# Designing a nanobody against a Thermus sensory transduction regulator

The target is a putative sensory transduction regulator from Thermus, possibly a single domain of it: MTETWIQPLTREHVREILEGLDLKVLTDPDGDPMVILADERVKALAFAAFAVSPGQVLSYIAQVQGAPDWPEEEALRRVNAWNAERRWPRAFLRKGRIHLDYHWDLEEGIHPALLRSLLFNALAGTVHFLLWLEGLEA

The starting nanobody, numbered sequentially along its chain: QVQLQESGGGLVQAGGSLRLSCAASGSNISKLIVGWYRQAPGKQREFVAISFKDFTGYAGSVKGRFTISRDNAKNTVYLQMNSLEPEDTAVYYCNVFRKYDDYWGQGTQVTVSA

Co-folded model of the target and the binder:
Amino acid sequence: MTETWIQPLTREHVREILEGLDLKVLTDPDGDPMVILADERVKALAFAAFAVSPGQVLSYIAQVQGAPDWPEEEALRRVNAWNAERRWPRAFLRKGRIHLDYHWDLEEGIHPALLRSLLFNALAGTVHFLLWLEGLEA
Amino acid sequence: QVQLQESGGGLVQAGGSLRLSCAASGSNISKLIVGWYRQAPGKQREFVAISFKDFTGYAGSVKGRFTISRDNAKNTVYLQMNSLEPEDTAVYYCNVFRKYDDYWGQGTQVTVSA
Repeated sequence: MTETWIQPLTREHVREILEGLDLKVLTDPDGDPMVILADERVKALAFAAFAVSPGQVLSYIAQVQGAPDWPEEEALRRVNAWNAERRWPRAFLRKGRIHLDYHWDLEEGIHPALLRSLLFNALAGTVHFLLWLEGLEA
Repeated sequence: QVQLQESGGGLVQAGGSLRLSCAASGSNISKLIVGWYRQAPGKQREFVAISFKDFTGYAGSVKGRFTISRDNAKNTVYLQMNSLEPEDTAVYYCNVFRKYDDYWGQGTQVTVSA
């Protein structure tokens, strides 16, 4: 196996790593790799996509579906609490919907092992968020 | 830019059925993540069902009673609602989302009488 520096990053690099994590990798409406994150213990799920911009920014963007029906002020307090206590992913409310995201400037390239860690941590953090949101984990 | 138009709402007795339609224009629904949401008076808008390719998901309160489906040739998504209860009374909205953006229709009223 060759562990060569990745520059420039492509969607195919991301897709290959996700497939190596034994995930069912879909293609979102923009052509980007996407994973549906669900757990039997929670009602909510997330549609999580990875995009590579022309400027070599890797963007993780997830949208939460089926979150509890909180008033806007309660939802804001919860996403703020998450962000105050966790390093990633970032959570926020946009037009009444909870989103998670995280972005990396990879203009200078990335080692494949680090890329794998970034992708895994974003996805694992999102599953943690779903469980935390419904009170199943701290 | 995608535009969405719901139809098929109305008044129905408890135990009855309705089929809602969401006609899309400006984009091909075969590539879109399409959902149904509802909002009852004085309540927050809540998730009902979602469809993307072969994936479907439902809120627990409607699972087994509601079915989301697609007709790609008509660029339309449907919500078949069976065994309706008064608690299903709401304005029903279809929605398409991608990354940070949501696109909503105007909604269609469903009223379920006891």

No binder here was made or tested, and all structures and binding outcomes are predictions.

## Design 1

Does changing L to R at position 32 and K to E at position 53 cost us any binding?

Result: Yes, predicted binding drops, so the starting nanobody remains the incumbent.

In CDR1, R32 packs against target P29, which leucine only grazed, but neighboring I33 loses its own contact with that proline. In CDR2, position 53 stays at the fringe, near target T27. Neither new charge finds a partner, and the substitutions' effects cannot be separated.

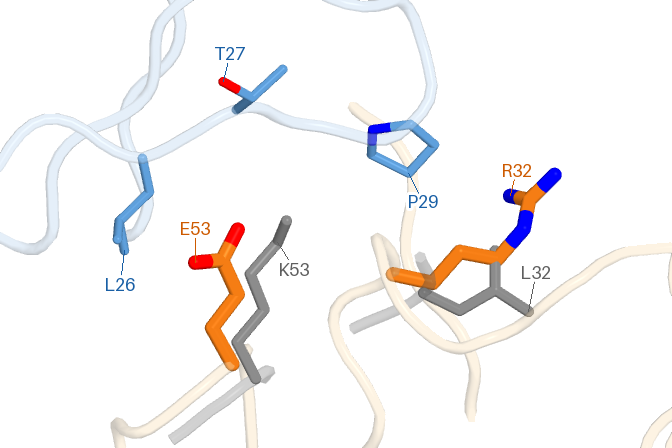
Positions 32 (L to R) and 53 (K to E) near target L26, T27 and P29, with old side chains gray, new ones orange and target residues blue. Here and below, any dashes link polar atoms that lie close in one sampled model; the text follows the consensus of the predictions, so the two can differ.

## Design 2

Does Y to N at position 100 undermine what the incumbent does well?

Result: Yes, predicted binding suffers badly.

This CDR3 tyrosine packs against target I61, F92 and D101 and hydrogen bonds to target D101 and H103. With asparagine, the nanobody has no reliable docked position. The short amide probably cannot supply the ring's surface or reach.

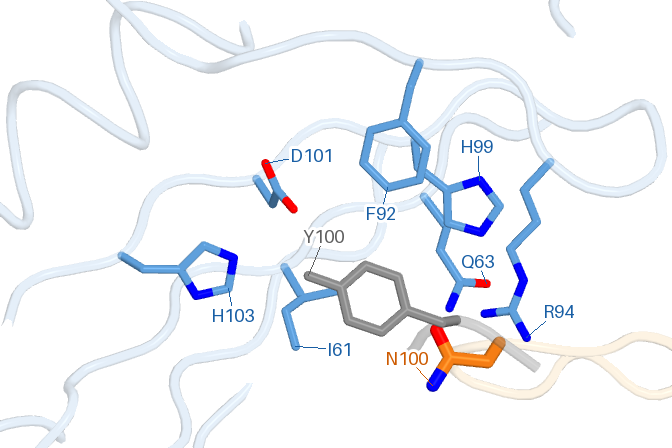
Y to N at position 100, with target I61, F92, D101 and H103.

## Design 3

Briefly: what does F to H at position 97 do to binding?

Result: It impairs predicted binding.

The CDR3 phenylalanine lies against target F47, Q63 and Q65. Histidine adds hydrogen bonds to target Q63 and R97 but gives up the packing on F47 and Q65. Nonpolar coverage appears to be worth more here than extra polar bonds.

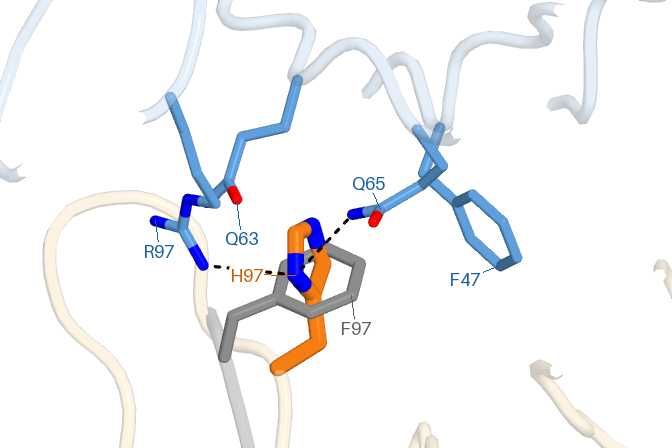
F to H at position 97, with target F47, Q63, Q65 and R97.

## Design 4

Is there a binding cost to R to G at position 98 plus Y to W at position 100?

Result: Yes, a large predicted loss.

No dependable binding arrangement emerges. Glycine removes the side chain that formed a salt bridge with target D30 and may loosen CDR3, while tryptophan is bulkier than tyrosine and lacks its hydroxyl. Either change could be responsible.

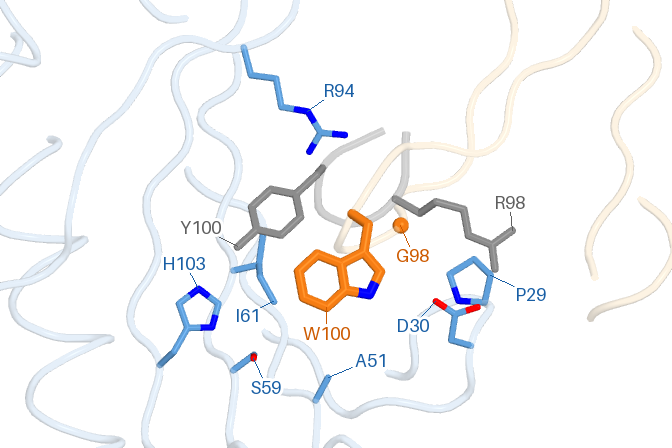
Positions 98 (R to G) and 100 (Y to W), with target D30, I61, R94 and H103.

## Design 5

Does L to F at position 32 set the incumbent back?

Result: Yes, the modelled binding is weaker.

Like leucine, the CDR1 phenylalanine only brushes target P29, so its bulk buys nothing locally. Elsewhere, binder I33 loses contact with target F47, and binder Y37 loses its hydrogen bond to target R97. The cost may be indirect.

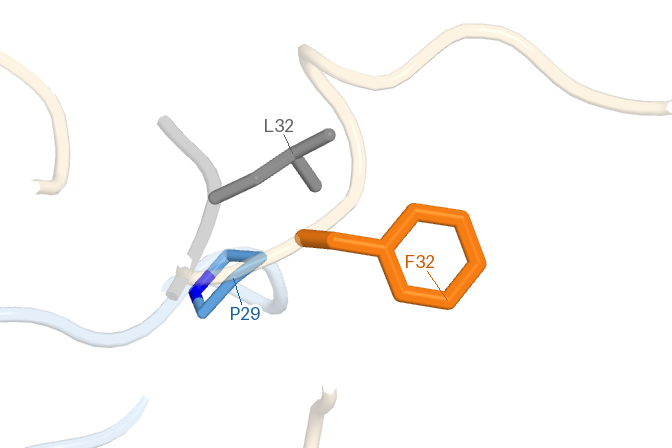
L to F at position 32, beside target P29.

## Design 6

In short, how does R to N at position 98 affect binding?

Result: It improves predicted binding and becomes the incumbent.

Arginine formed a salt bridge with target D30. Asparagine instead hydrogen bonds to target D28 and D30 and packs against D28 and P29, while neighboring binder K99 gains contacts with target A49 and H99. A compact amide seems to fit this acidic turn better than a long, charged side chain.

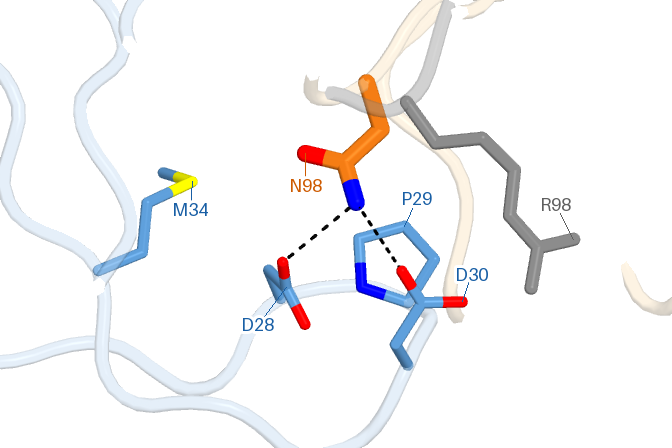
R to N at position 98, with target D28, P29, D30 and M34.

## Design 7

Do we lose binding with I to M at position 50 and Y to P at position 100?

Result: Yes, predicted binding falls sharply.

The incumbent's I50, in CDR2, packs on target F47 and Q65, but this design cannot be placed on the target with confidence. Proline removes the tyrosine ring and the backbone NH at position 100. Given design 2, it is the likelier cause, though methionine is never tried alone.

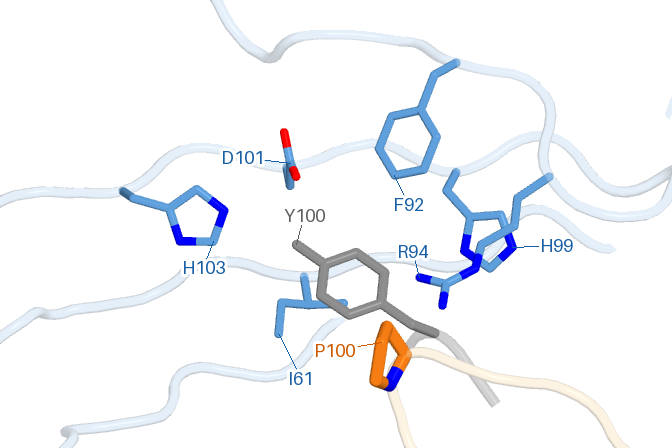
Y to P at position 100, with target I61, F92, R94, D101 and H103.

## Design 8

Does G to S at position 57 undermine the incumbent's strengths?

Result: No, it builds on them, with better predicted binding, and is carried forward.

The CDR2 glycine had no consistent target contact, and serine only grazes target L45. Binder L32 also settles against target P29. Serine may steady the backbone, but these small contact changes do not fully explain the gain.

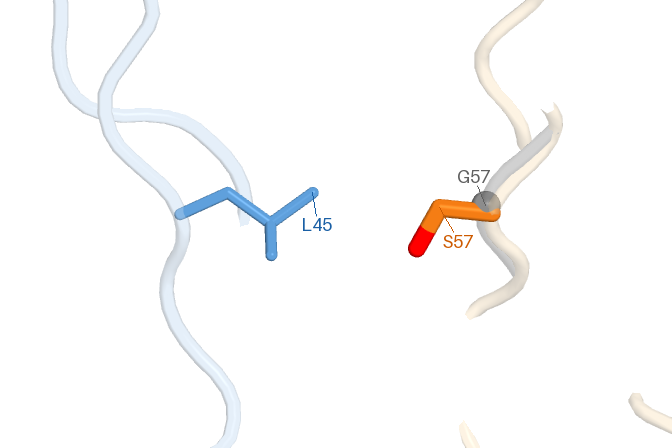
G to S at position 57, beside target L45.

## Design 9

Briefly: what do I to P at position 33 and D to E at position 102 do to binding?

Result: They improve predicted binding, and both join the incumbent.

In CDR1, proline keeps the contact with target F47 and trades P29 for M34, while binder K31 picks up P29. In CDR3, the longer glutamate keeps the salt bridge to target R97 and adds a hydrogen bond to Q65. Binder E46 also no longer sits close to the like-charged target D69. Either substitution, or both, could account for the gain.

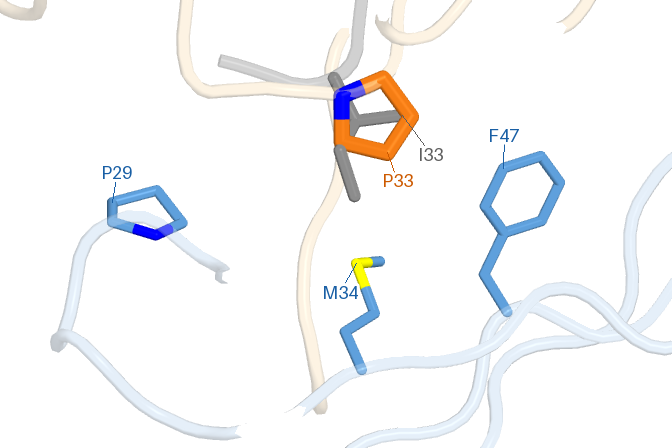
I to P at position 33, with target P29, M34 and F47.

## Design 10

Does F to W at position 55 cost us anything?

Result: Yes, predicted binding is much weaker.

The CDR2 phenylalanine packs on target I36 and L45. Tryptophan keeps both and reaches target F47, yet binder K31, K53 and N98 lose contacts with target P29, L26 and D28, respectively. The larger ring may push the nanobody out of its preferred seating.

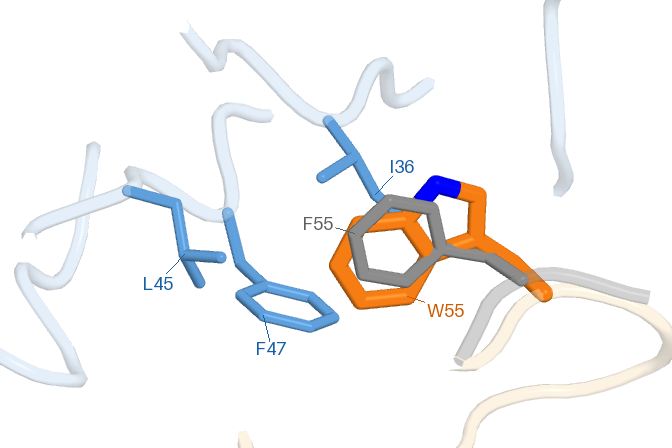
F to W at position 55, with target I36, L45 and F47.

## Design 11

Do K to L at position 99 and Y to L at position 100 undercut the incumbent?

Result: Yes, severely, according to the prediction.

In CDR3, K99 forms salt bridges with target D28, D30 and D32. Leucine forfeits them all, although it packs on target F47, A48, A49 and I61. L100 keeps target I61 and a backbone bond to R94 but loses the tyrosine's other contacts. Both losses plausibly contribute.

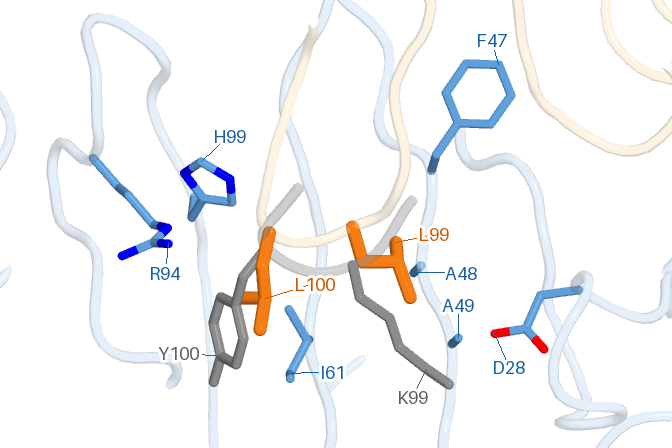
Positions 99 (K to L) and 100 (Y to L), with target D28, F47, I61 and R94.

## Design 12

In short, how does F to I at position 52 affect binding?

Result: It greatly impairs predicted binding.

The CDR2 phenylalanine spans target L26, M34 and I36, whereas isoleucine reaches only L26. Being hydrophobic is apparently not enough, as this patch seems to need the breadth of the ring.

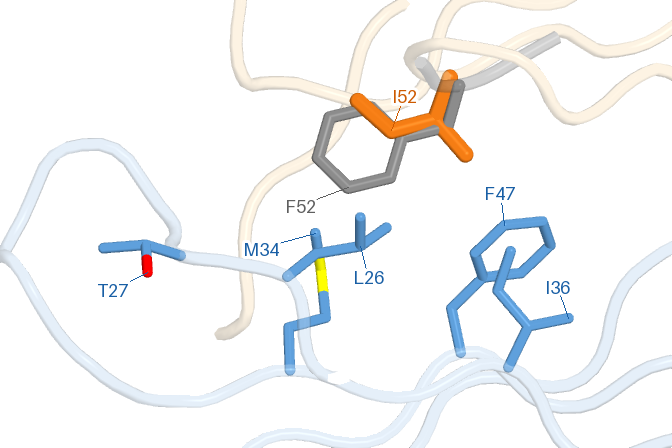
F to I at position 52, with target L26, M34 and I36.

## Design 13

Is any binding lost with K to F at position 99?

Result: Yes, the predicted loss is large.

Phenylalanine packs widely, against target M34, F47, A48, A49 and I61, but cannot pair with target D28, D30 and D32. With Y100 intact this time, losing the lysine is enough to do the damage. As with leucine, added packing does not seem to repay leaving the acidic cluster without its positive partner.

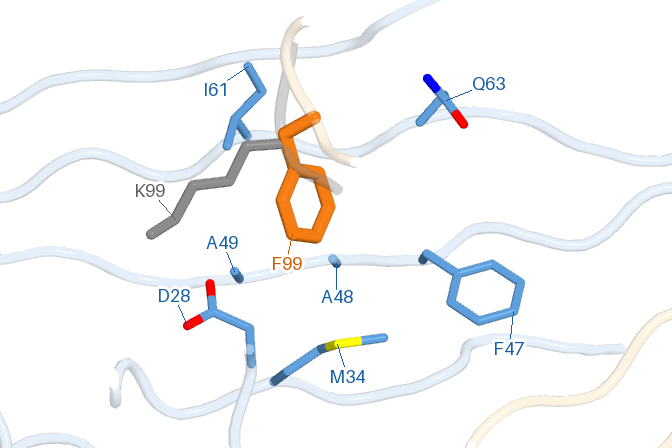
K to F at position 99, with target D28, M34, F47, A49 and I61.

## Design 14

Do F to S at position 97 and E to T at position 102 undermine the incumbent?

Result: Yes, modelled binding is far weaker.

Serine loses target F47 and makes only glancing contact with Q63, Q65 and R97. Threonine rests against target R97 without glutamate's salt bridge or its hydrogen bond to Q65. Both CDR3 substitutions remove interactions, so the blame cannot be divided.

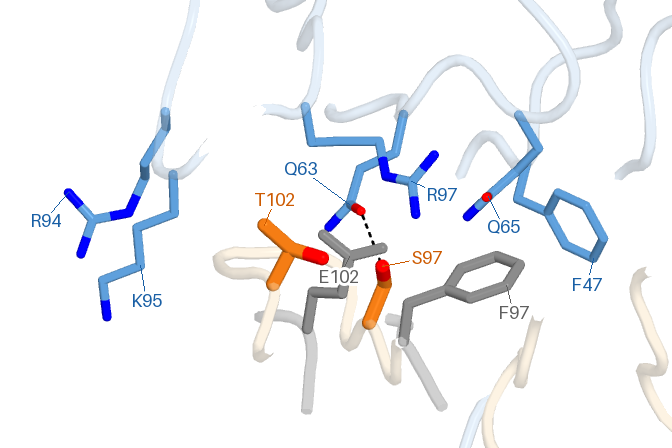
Positions 97 (F to S) and 102 (E to T), with target F47, Q63, Q65 and R97.

## Design 15

Briefly: what does D to S at position 101 do to binding?

Result: It has essentially no predicted effect, and the incumbent keeps its aspartate.

This CDR3 residue hydrogen bonds to target Q63 through the backbone, which serine does equally well. Its original salt bridge to target R94 disappeared in design 6, so the charge probably has little left to do.

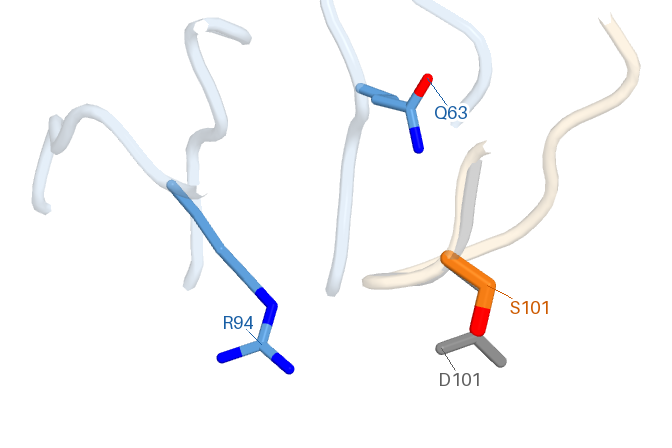
D to S at position 101, with target Q63 and R94.

## Design 16

Does E to Q at position 102 carry a cost in binding?

Result: Yes, predicted binding drops steeply.

Glutamine is nearly the same size as glutamate but neutral. It hydrogen bonds to target R97 and the backbone of K95, while the salt bridge to R97 and the bond to Q65 disappear. Alongside the aspartate and threonine versions, this suggests that negative charge matters at this CDR3 position.

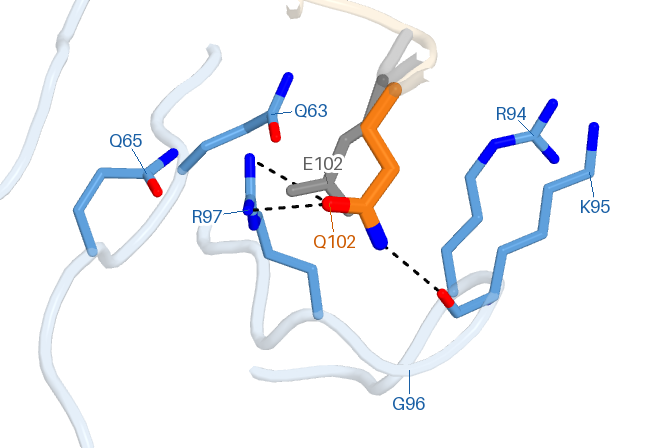
E to Q at position 102, with target Q65, K95 and R97.

## What this target wants from a binder

The best design is design 9: QVQLQESGGGLVQAGGSLRLSCAASGSNISKLPVGWYRQAPGKQREFVAISFKDFTSYAGSVKGRFTISRDNAKNTVYLQMNSLEPEDTAVYYCNVFNKYDEYWGQGTQVTVSA

It carries I to P at position 33, G to S at position 57, R to N at position 98 and D to E at position 102. Its predicted binding is far better than the starting nanobody's, and its interface is modelled with confidence.

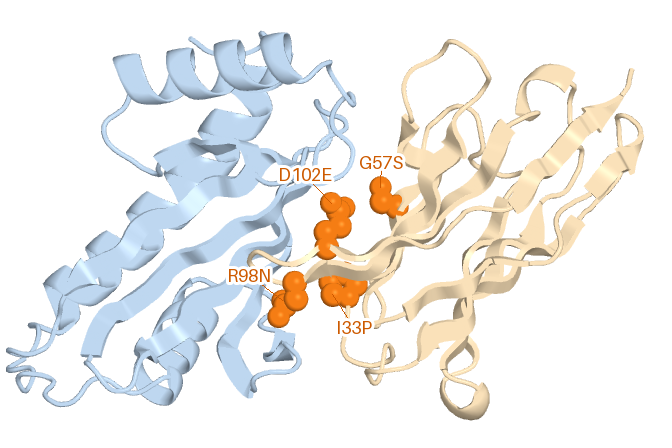
The final complex, with the target pale blue, the binder pale orange and the substituted side chains as orange spheres.

In CDR3, the predictions favor F97 against target F47, Q63 and Q65, a compact N98 beside target D28, and a positive K99 facing target D28, D30 and D32. They also favor Y100, which combines ring packing with hydrogen bonds to target D101 and H103, and an acid at position 102 for target R97. Binder position 101 tolerates serine.

In CDR2, they favor phenylalanines at positions 52 and 55 over the target's hydrophobic L26, M34, I36 and L45, plus serine at 57. CDR1's P33 packs on target M34 and F47, though its benefit appears only together with E102. Binder I50 and the framework's Y37, R45 and F47 add contacts whose individual value is untested.

The predictions argue against neutralizing binder positions 99 or 102, replacing Y100, putting histidine at 97, shrinking F52, or adding bulk at 32 or 55. New contacts tend not to help when they come at the price of a well-matched charge or ring.